Student: The surface this binder covers is a patch of helices and loops, with a little strand, on the peroxide-responsive repressor PerR from Chloroflexota.

The target sequence is: MRKNTISKDERVKDFVQGLQQAGLRVTSGRLAICRLLAQSTKHPTATYVYERLHTDFPVLSLATVYNTLNTLLALGLVGEIGDVGNHQRHYDPNSNLHANLVCTNCHQIRDLEDSDLHMVRRRIAQRSGYQLRGARLVFYGVCPKCAGKRKP

The 92-residue minibinder starts as: GITISDIIKIIKKQIKEYIYELIDNIKAAKKFIKEAKAQLRKLRKMKDPRDYFSRRQKRGKMYDYRRIIRFDRRDIKQWIRIIIILLLLLLL

Predicted starting complex, target first:
Amino acid sequence: MRKNTISKDERVKDFVQGLQQAGLRVTSGRLAICRLLAQSTKHPTATYVYERLHTDFPVLSLATVYNTLNTLLALGLVGEIGDVGNHQRHYDPNSNLHANLVCTNCHQIRDLEDSDLHMVRRRIAQRSGYQLRGARLVFYGVCPKCAGKRKP
Amino acid sequence: GITISDIIKIIKKQIKEYIYELIDNIKAAKKFIKEAKAQLRKLRKMKDPRDYFSRRQKRGKMYDYRRIIRFDRRDIKQWIRIIIILLLLLLL
Repeated sequence: MRKNTISKDERVKDFVQGLQQAGLRVTSGRLAICRLLAQSTKHPTATYVYERLHTDFPVLSLATVYNTLNTLLALGLVGEIGDVGNHQRHYDPNSNLHANLVCTNCHQIRDLEDSDLHMVRRRIAQRSGYQLRGARLVFYGVCPKCAGKRKP
Repeated sequence: GITISDIIKIIKKQIKEYIYELIDNIKAAKKFIKEAKAQLRKLRKMKDPRDYFSRRQKRGKMYDYRRIIRFDRRDIKQWIRIIIILLLLLLL
């Protein structure tokens, strides 16, 4: 039994409710954006989302894609990784506590979940007195594949 | 029963609703173009950050704004043409 399938449906509902609360009408195109984000294990750009959906939703503009993504970002429902060296901003639909690992050589983005991250979050909350509502943790380095190219 | 006149009224109502949606899309796209142009001017005036990744973030935002301007201008032209065609259909 995979819990990810159940949470994907709940993620779509969360996205739709968030857009409605922000005053946006959830058209078929915006619903498609929400479904694509909820199913994604990647870090899409706005252009990627637009190109994946444009053939099926030709009225969907790139500005609408940006408006939808940035509304979800402002609500904290998706994260932003920014430009990873490829001139494009990347979004992170994964709401679970994790780290993004960005290769500075090939620009690949990999997620890493680690129980130590939860411990760090708890310690920061205790030391600061904050009720933490989220975290963005991005590491920049060289991936194993690119590091292997430098062997003697 | 349902008359031919009733069917025509339903079709014309659907066409009017779609025209309003296209008009709303044009308004939103014009707003986004204006905002994108303003943001590009702001980013071009900023001194490049010393940090490598902050420079890449700036470039990524500039790229996004340029694409919004380019794509939304194209979409606006296409949506205006569709509106004209749909308005002509309402005269029938």

How do we judge a substitution in the binder?

Tutor: We compare each variant with the template, the best design so far. Every structure and binding effect here is inferred by computation, not measured. The starting design has no reliably predicted position on the target.

Student: Does the binder bind better with Phe53Leu and Trp79Asn, both in its second helix?

Tutor: No, it is predicted to bind worse, so the template stays. Both substitutions remove an aromatic ring, but neither design settles convincingly on the target, so contacts cannot explain the loss or tell us which is responsible.

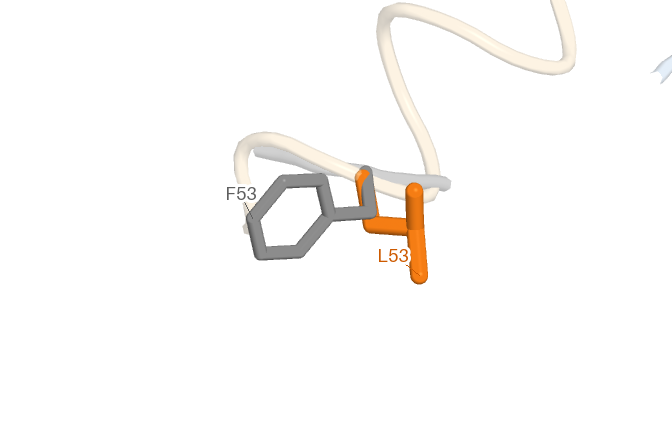
Phe53Leu, with the old side chain gray and the new one orange; target residues are blue in these close-ups, though none is near enough to appear here. Throughout, dashed lines are the polar contacts of just the one model drawn; the text goes by what most predictions agree on, which may be fewer bonds.

Student: If it carried Phe32Leu, in the first helix, would it hold the target more firmly?

Tutor: No, about as firmly as before, by prediction. The side chain becomes smaller while staying hydrophobic, and the binder's placement remains uncertain. We keep Phe32.

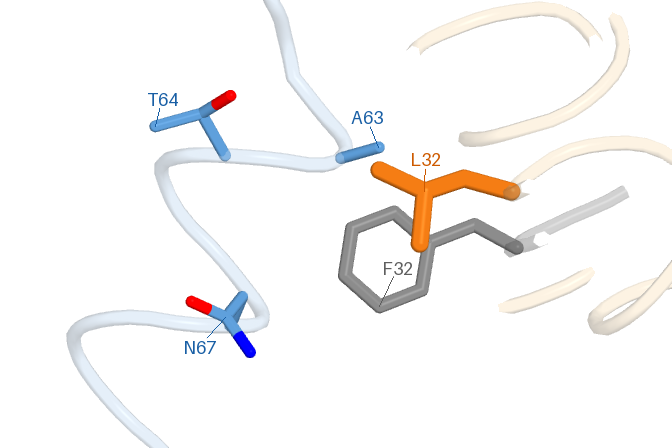
Phe32Leu, shown with target residues Ala63, Thr64 and Asn67.

Student: Is binding impaired by Phe53Tyr?

Tutor: No, predicted binding is preserved. Adding a hydroxyl to this second-helix ring still gives no trustworthy interface, and the template is unchanged.

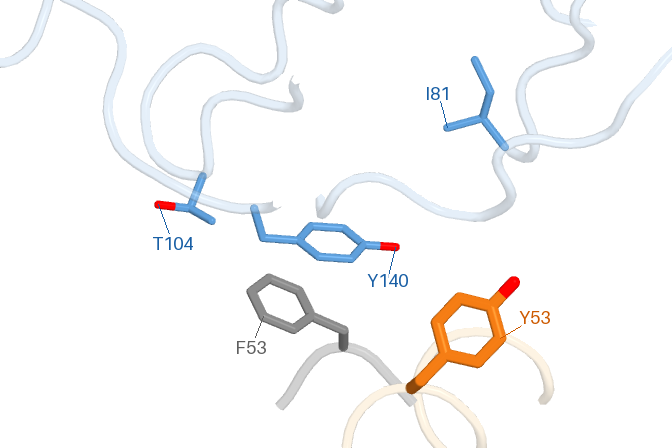
Phe53Tyr, with the target's Ile81, Thr104 and Tyr140.

Student: Is the Asp72Phe variant a stronger binder than the template?

Tutor: No, it is computed to be weaker, and it is dropped. A small acid on the second helix becomes a bulky hydrophobic ring, but without a dependable pose for either design, I cannot point to a lost contact.

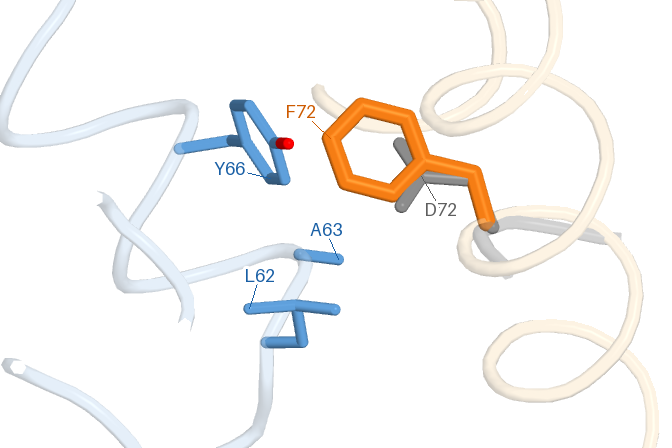
Asp72Phe, with target residues Leu62, Ala63 and Tyr66.

Student: What happens to affinity when Tyr18Gln is introduced?

Tutor: Predicted affinity holds steady. Trading a first-helix aromatic for a polar amide leaves the binding mode unresolved, so the binder keeps Tyr18.

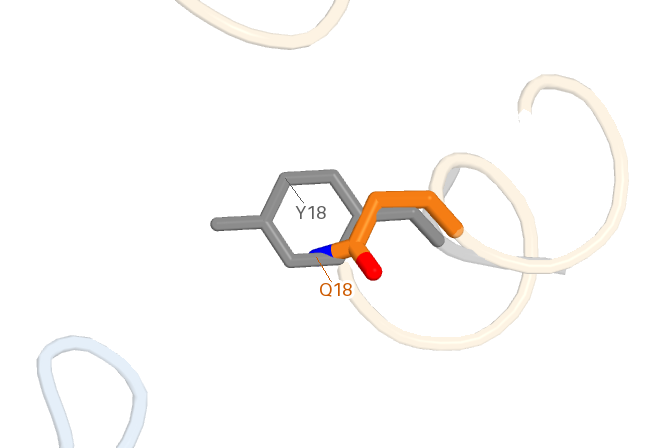
Tyr18Gln, with no target residue close enough to be drawn.

Student: Does the binder do better with Lys61Glu?

Tutor: No, modelled binding is about the same. This reverses a charge on the second helix, yet neither version finds a well-defined place on the target. The starting design remains the template.

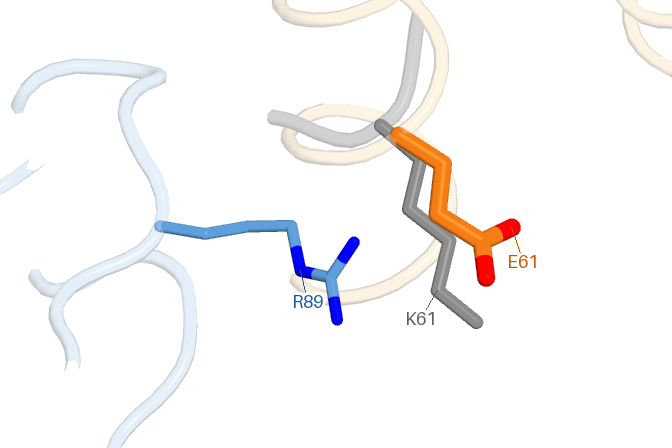
Lys61Glu, shown with the target's Arg89.

Student: With Gly60Thr, would it hold on more firmly?

Tutor: Yes, far more firmly, according to the prediction. With glycine at this second-helix position there is no credible pose. Now there is one, in which the binder's Thr60 hydrogen bonds to the target's Asp83 and packs against its Gln88 and Arg89.

Glycine has no side chain to offer that loop, whereas threonine has a hydroxyl for the carboxylate and a methyl group for packing. Removing a flexible glycine may also steady the helix. This variant becomes the template.

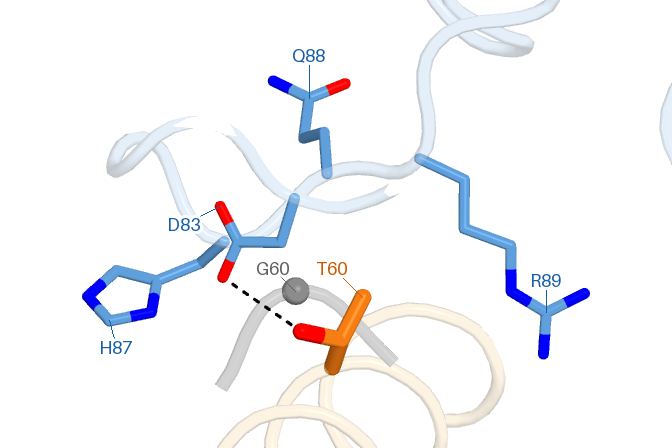
Gly60Thr, with target residues Asp83, His87, Gln88 and Arg89.

Student: Is binding impaired by Leu22Phe together with Asp72Trp?

Tutor: Yes, predicted binding is severely impaired, and the pose becomes unreliable. In the template, Leu22 on the first helix only grazes the target's Val59, while Asp72 hydrogen bonds to the backbone of the target's Leu62. Tryptophan cannot accept a hydrogen bond as a carboxylate does, which makes it the likelier culprit, though the pair leaves that open. Neither is kept.

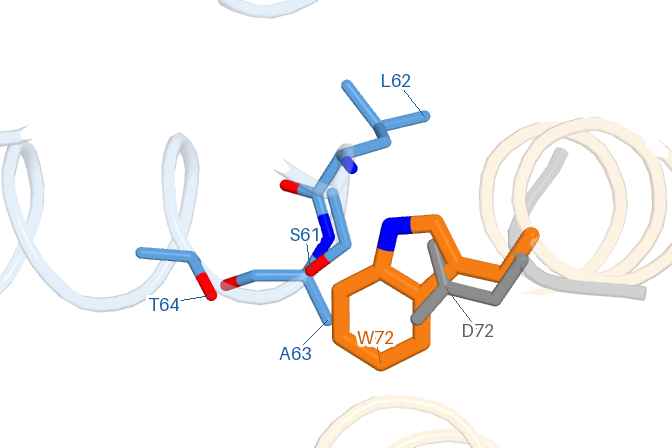
Asp72Trp, with target residues Ser61, Leu62, Ala63 and Thr64.

Student: Is the Phe71Thr variant a stronger binder than the template?

Tutor: No, it is predicted to be weaker. Phe71, on the binder's second helix, rests against the target's Tyr50 and Leu62. Threonine reaches the same residues, but a small, partly polar side chain probably covers their hydrophobic surfaces less fully than a ring does. Phe71 stays.

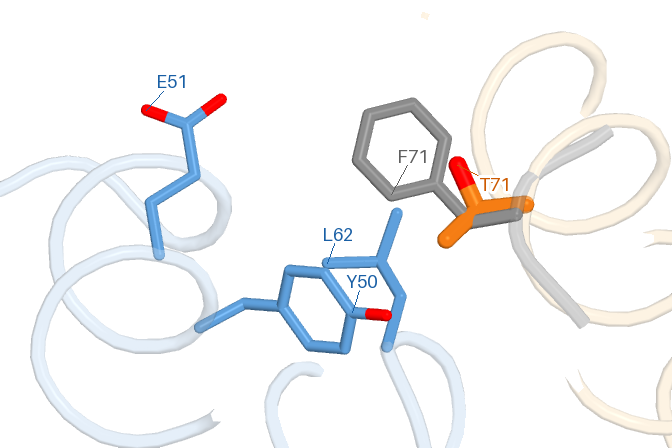
Phe71Thr, with the target's Tyr50, Glu51 and Leu62.

Student: What happens to affinity with Lys61Glu and Asp72Gln?

Tutor: Computed affinity falls sharply, and the binder no longer has a clear position. The template's Lys61 only brushes the target's Arg89, while its Asp72 bonds to the backbone of the target's Leu62. Glutamine can hydrogen bond too, but it is longer and uncharged, so it may fit that backbone poorly. Lys61Glu makes little difference alone, but that result comes from a design with no defined interface, so it could still matter here. Both are discarded.

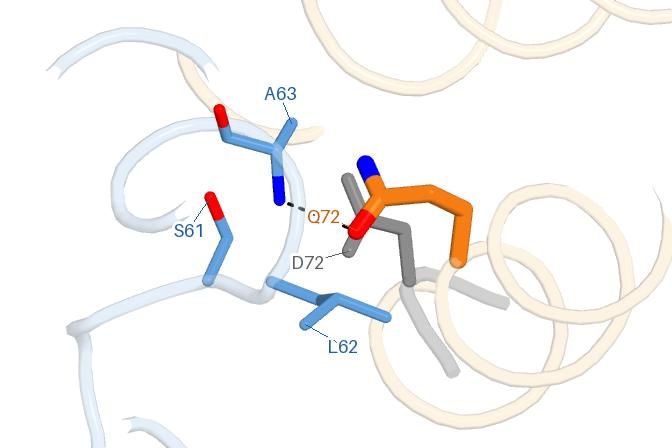
Asp72Gln, with target residues Ser61, Leu62 and Ala63.

Student: Does it bind better with Asp64Ser and Arg67Phe?

Tutor: No, it is expected to bind far worse, so the template stands. Both positions are on the second helix. The binder's Asp64 forms a salt bridge with the target's Arg89, and both hydrogen bonds to and packs against its Tyr66. The binder's Arg67 hydrogen bonds to that same tyrosine and to the backbone of the target's His87, while lying against the neighbouring Gln88.

The variant has no convincing pose. Serine lacks the charge and phenylalanine the hydrogen bond donors, so this polar network plausibly comes apart, though we cannot divide the blame.

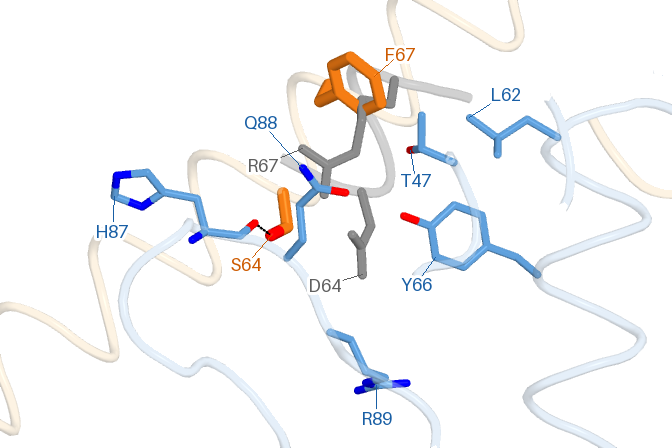
Asp64Ser and Arg67Phe, with target residues including Tyr66, His87, Gln88 and Arg89.

Student: If it carried Asn25Ala and Tyr52Phe, would it grip more firmly?

Tutor: Yes, the predicted grip is firmer, and both enter the template. The contacts do not explain why. Position 25, on the first helix, just skims the target's Val59 before and after, and position 52, on the second, has no lasting target contact either way. Alanine favors helices more than asparagine does, and phenylalanine might pack better within the binder, but neither substitution can be credited alone.

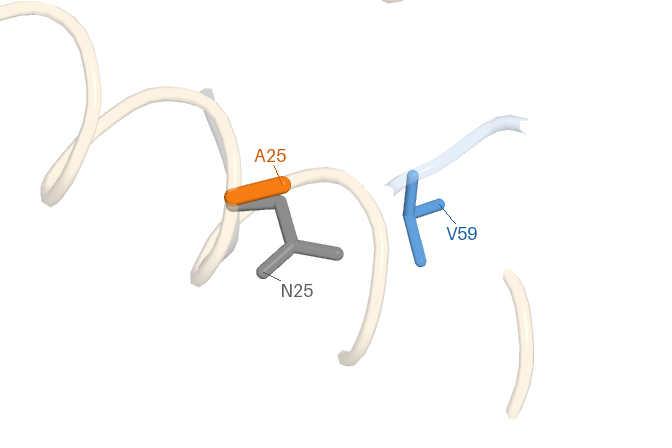
Asn25Ala, shown with the target's Val59.

Student: Is binding impaired by Thr60His?

Tutor: Yes, modelled binding is greatly impaired. In the current template, Thr60 hydrogen bonds to the target's Asp83 and packs against its Asp83 and Gln88. Histidine instead lies against the target's Gly82 and Asp83 and bonds to the backbone of Asp83.

The change spreads. The binder's Asp64 loses its salt bridge to target Arg89, and its Arg67 loses the bonds to target Tyr66 and the His87 backbone. New contacts, binder Tyr63 against target Gln88 and a hydrogen bond from binder Arg67 to target Thr47, apparently do not compensate. The larger ring probably shifts the helix against the loop. Thr60 stays.

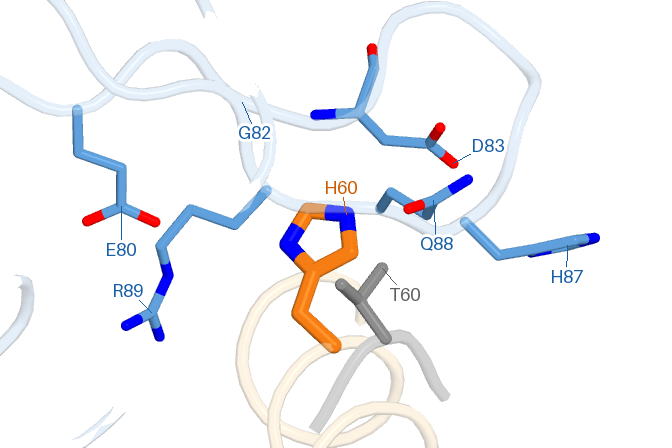
Thr60His, with target residues including Gly82, Asp83, Gln88 and Arg89.

Student: Is the variant with Ser54Thr and Asp75Asn a stronger binder than the template?

Tutor: No, the two are predicted to be equivalent. On the second helix, position 54 makes no persistent target contact in either form, and position 75 hydrogen bonds to the target's Tyr50 in both. Binder Ala25 gains packing against target Val59, and binder Asp72 against target Ser61 and Leu62, without evident benefit. The pair is not carried forward.

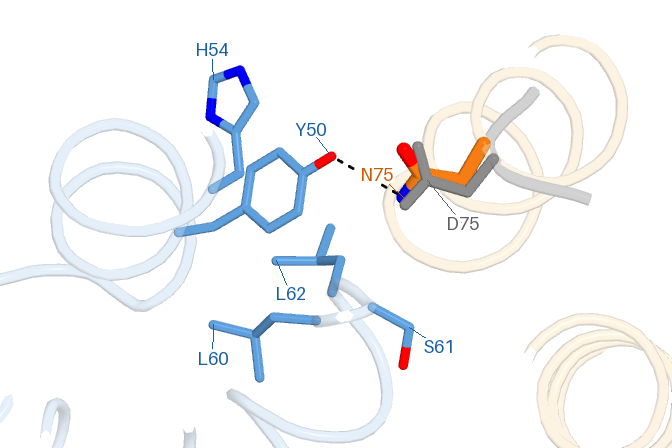
Asp75Asn in the paired variant, with target residues including Tyr50, His54 and Leu62.

Student: What happens to affinity with Asp75Asn alone?

Tutor: Expected affinity holds steady. The bond to the target's Tyr50 survives, and the binder's Asp72 again gains packing against the target's Ser61 and Leu62. An amide can partner a tyrosine hydroxyl much as a carboxylate can, so the charge seems dispensable here. The template retains Asp75.

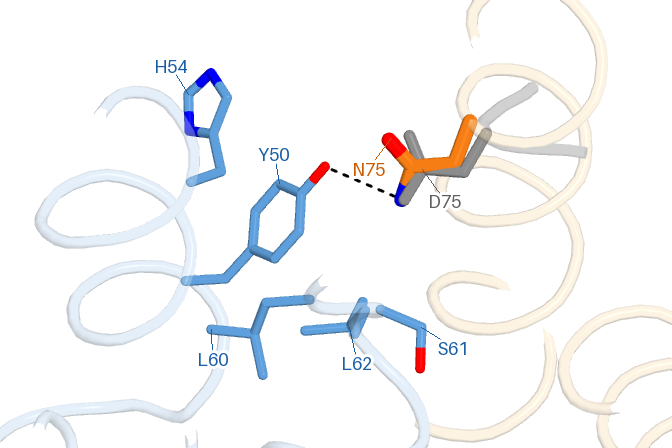
Asp75Asn, with target residues Tyr50, His54, Leu60, Ser61 and Leu62.

Student: Does the binder bind better with Ala25Gln and Asp72Tyr?

Tutor: No, predicted binding is far worse, with no dependable placement left. The template's Ala25 hardly reaches the target's Val59, whereas its Asp72 hydrogen bonds to the backbone of the target's Leu62 and Ala63. A short carboxylate suits exposed backbone amides at the start of a helix, and a bulky tyrosine probably cannot stand in for it. Ala25Gln may contribute too, and neither is kept.

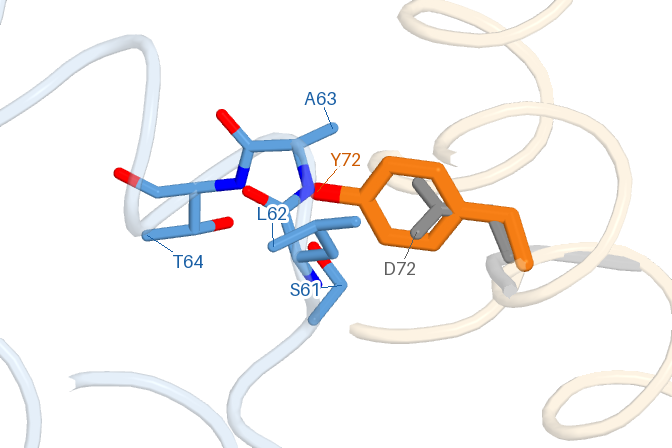
Asp72Tyr, with target residues Ser61, Leu62, Ala63 and Thr64.

Student: With Phe32Asp, would it hold the target more firmly?

Tutor: No, about as firmly as before in the prediction. Both side chains pack against the target's Ala63, although the binder's Asp72 loses its bond to that alanine's backbone. Tolerating so drastic a change suggests that this first-helix ring contributes little. The template is unchanged.

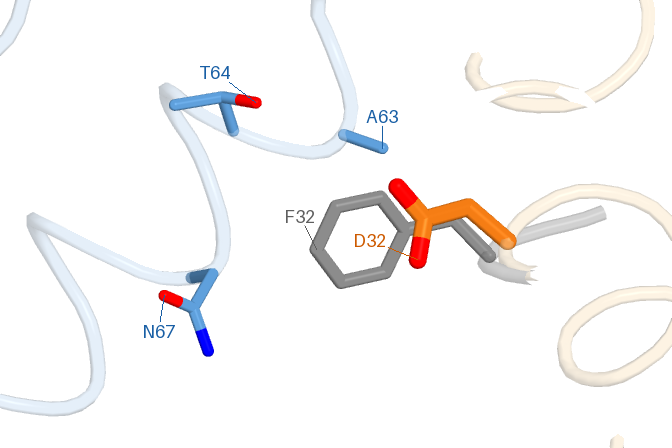
Phe32Asp, with the target's Ala63, Thr64 and Asn67.

Student: Which design is best overall?

Tutor: The one carrying Gly60Thr, Asn25Ala and Tyr52Phe. It is predicted to bind far better than the start, with moderate confidence in its modelled interface.

Its sequence is: GITISDIIKIIKKQIKEYIYELIDAIKAAKKFIKEAKAQLRKLRKMKDPRDFFSRRQKRTKMYDYRRIIRFDRRDIKQWIRIIIILLLLLLL

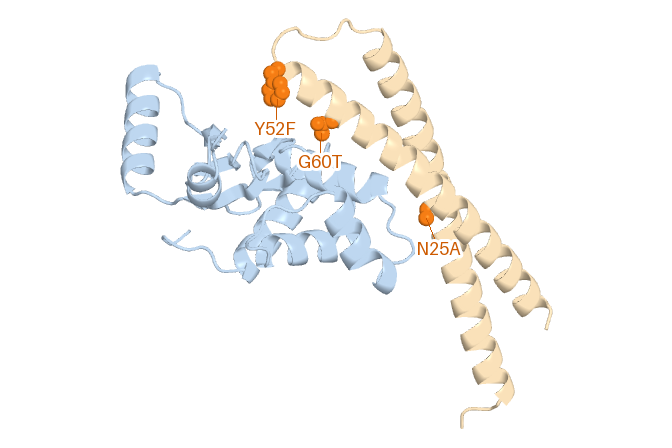
The whole final complex, with the target pale blue, the binder pale orange and the side chains from Asn25Ala, Tyr52Phe and Gly60Thr as orange spheres.

Student: So what does this target want from a binder?

Tutor: The predictions favor an interface carried by the binder's second helix. At position 60 they favor threonine, compact and able to hydrogen bond to the target's Asp83, over glycine or the larger histidine. Further along, they favor an acid at 64 for the target's Arg89 and Tyr66, and an arginine at 67 for that tyrosine and the target's His87 backbone, though the evidence covers those two only as a pair.

Position 71 does better with an aromatic ring than with threonine against the target's Tyr50 and Leu62. Position 72 appears to need a short acid for the backbone of the target's Leu62 and Ala63: every variant replacing it fares worse, although most carry another substitution. At 75, either an acid or an amide serves the target's Tyr50.

The binder also packs Ile68 against target Ala63 and Tyr66, and Trp79 against target Pro58 and Val59, but no variant isolates their worth. Position 32, on the first helix, is forgiving. Above all, the predictions argue against bulk at binder positions 60 and 72, shrinking the ring at 71, and stripping the charged pair from 64 and 67.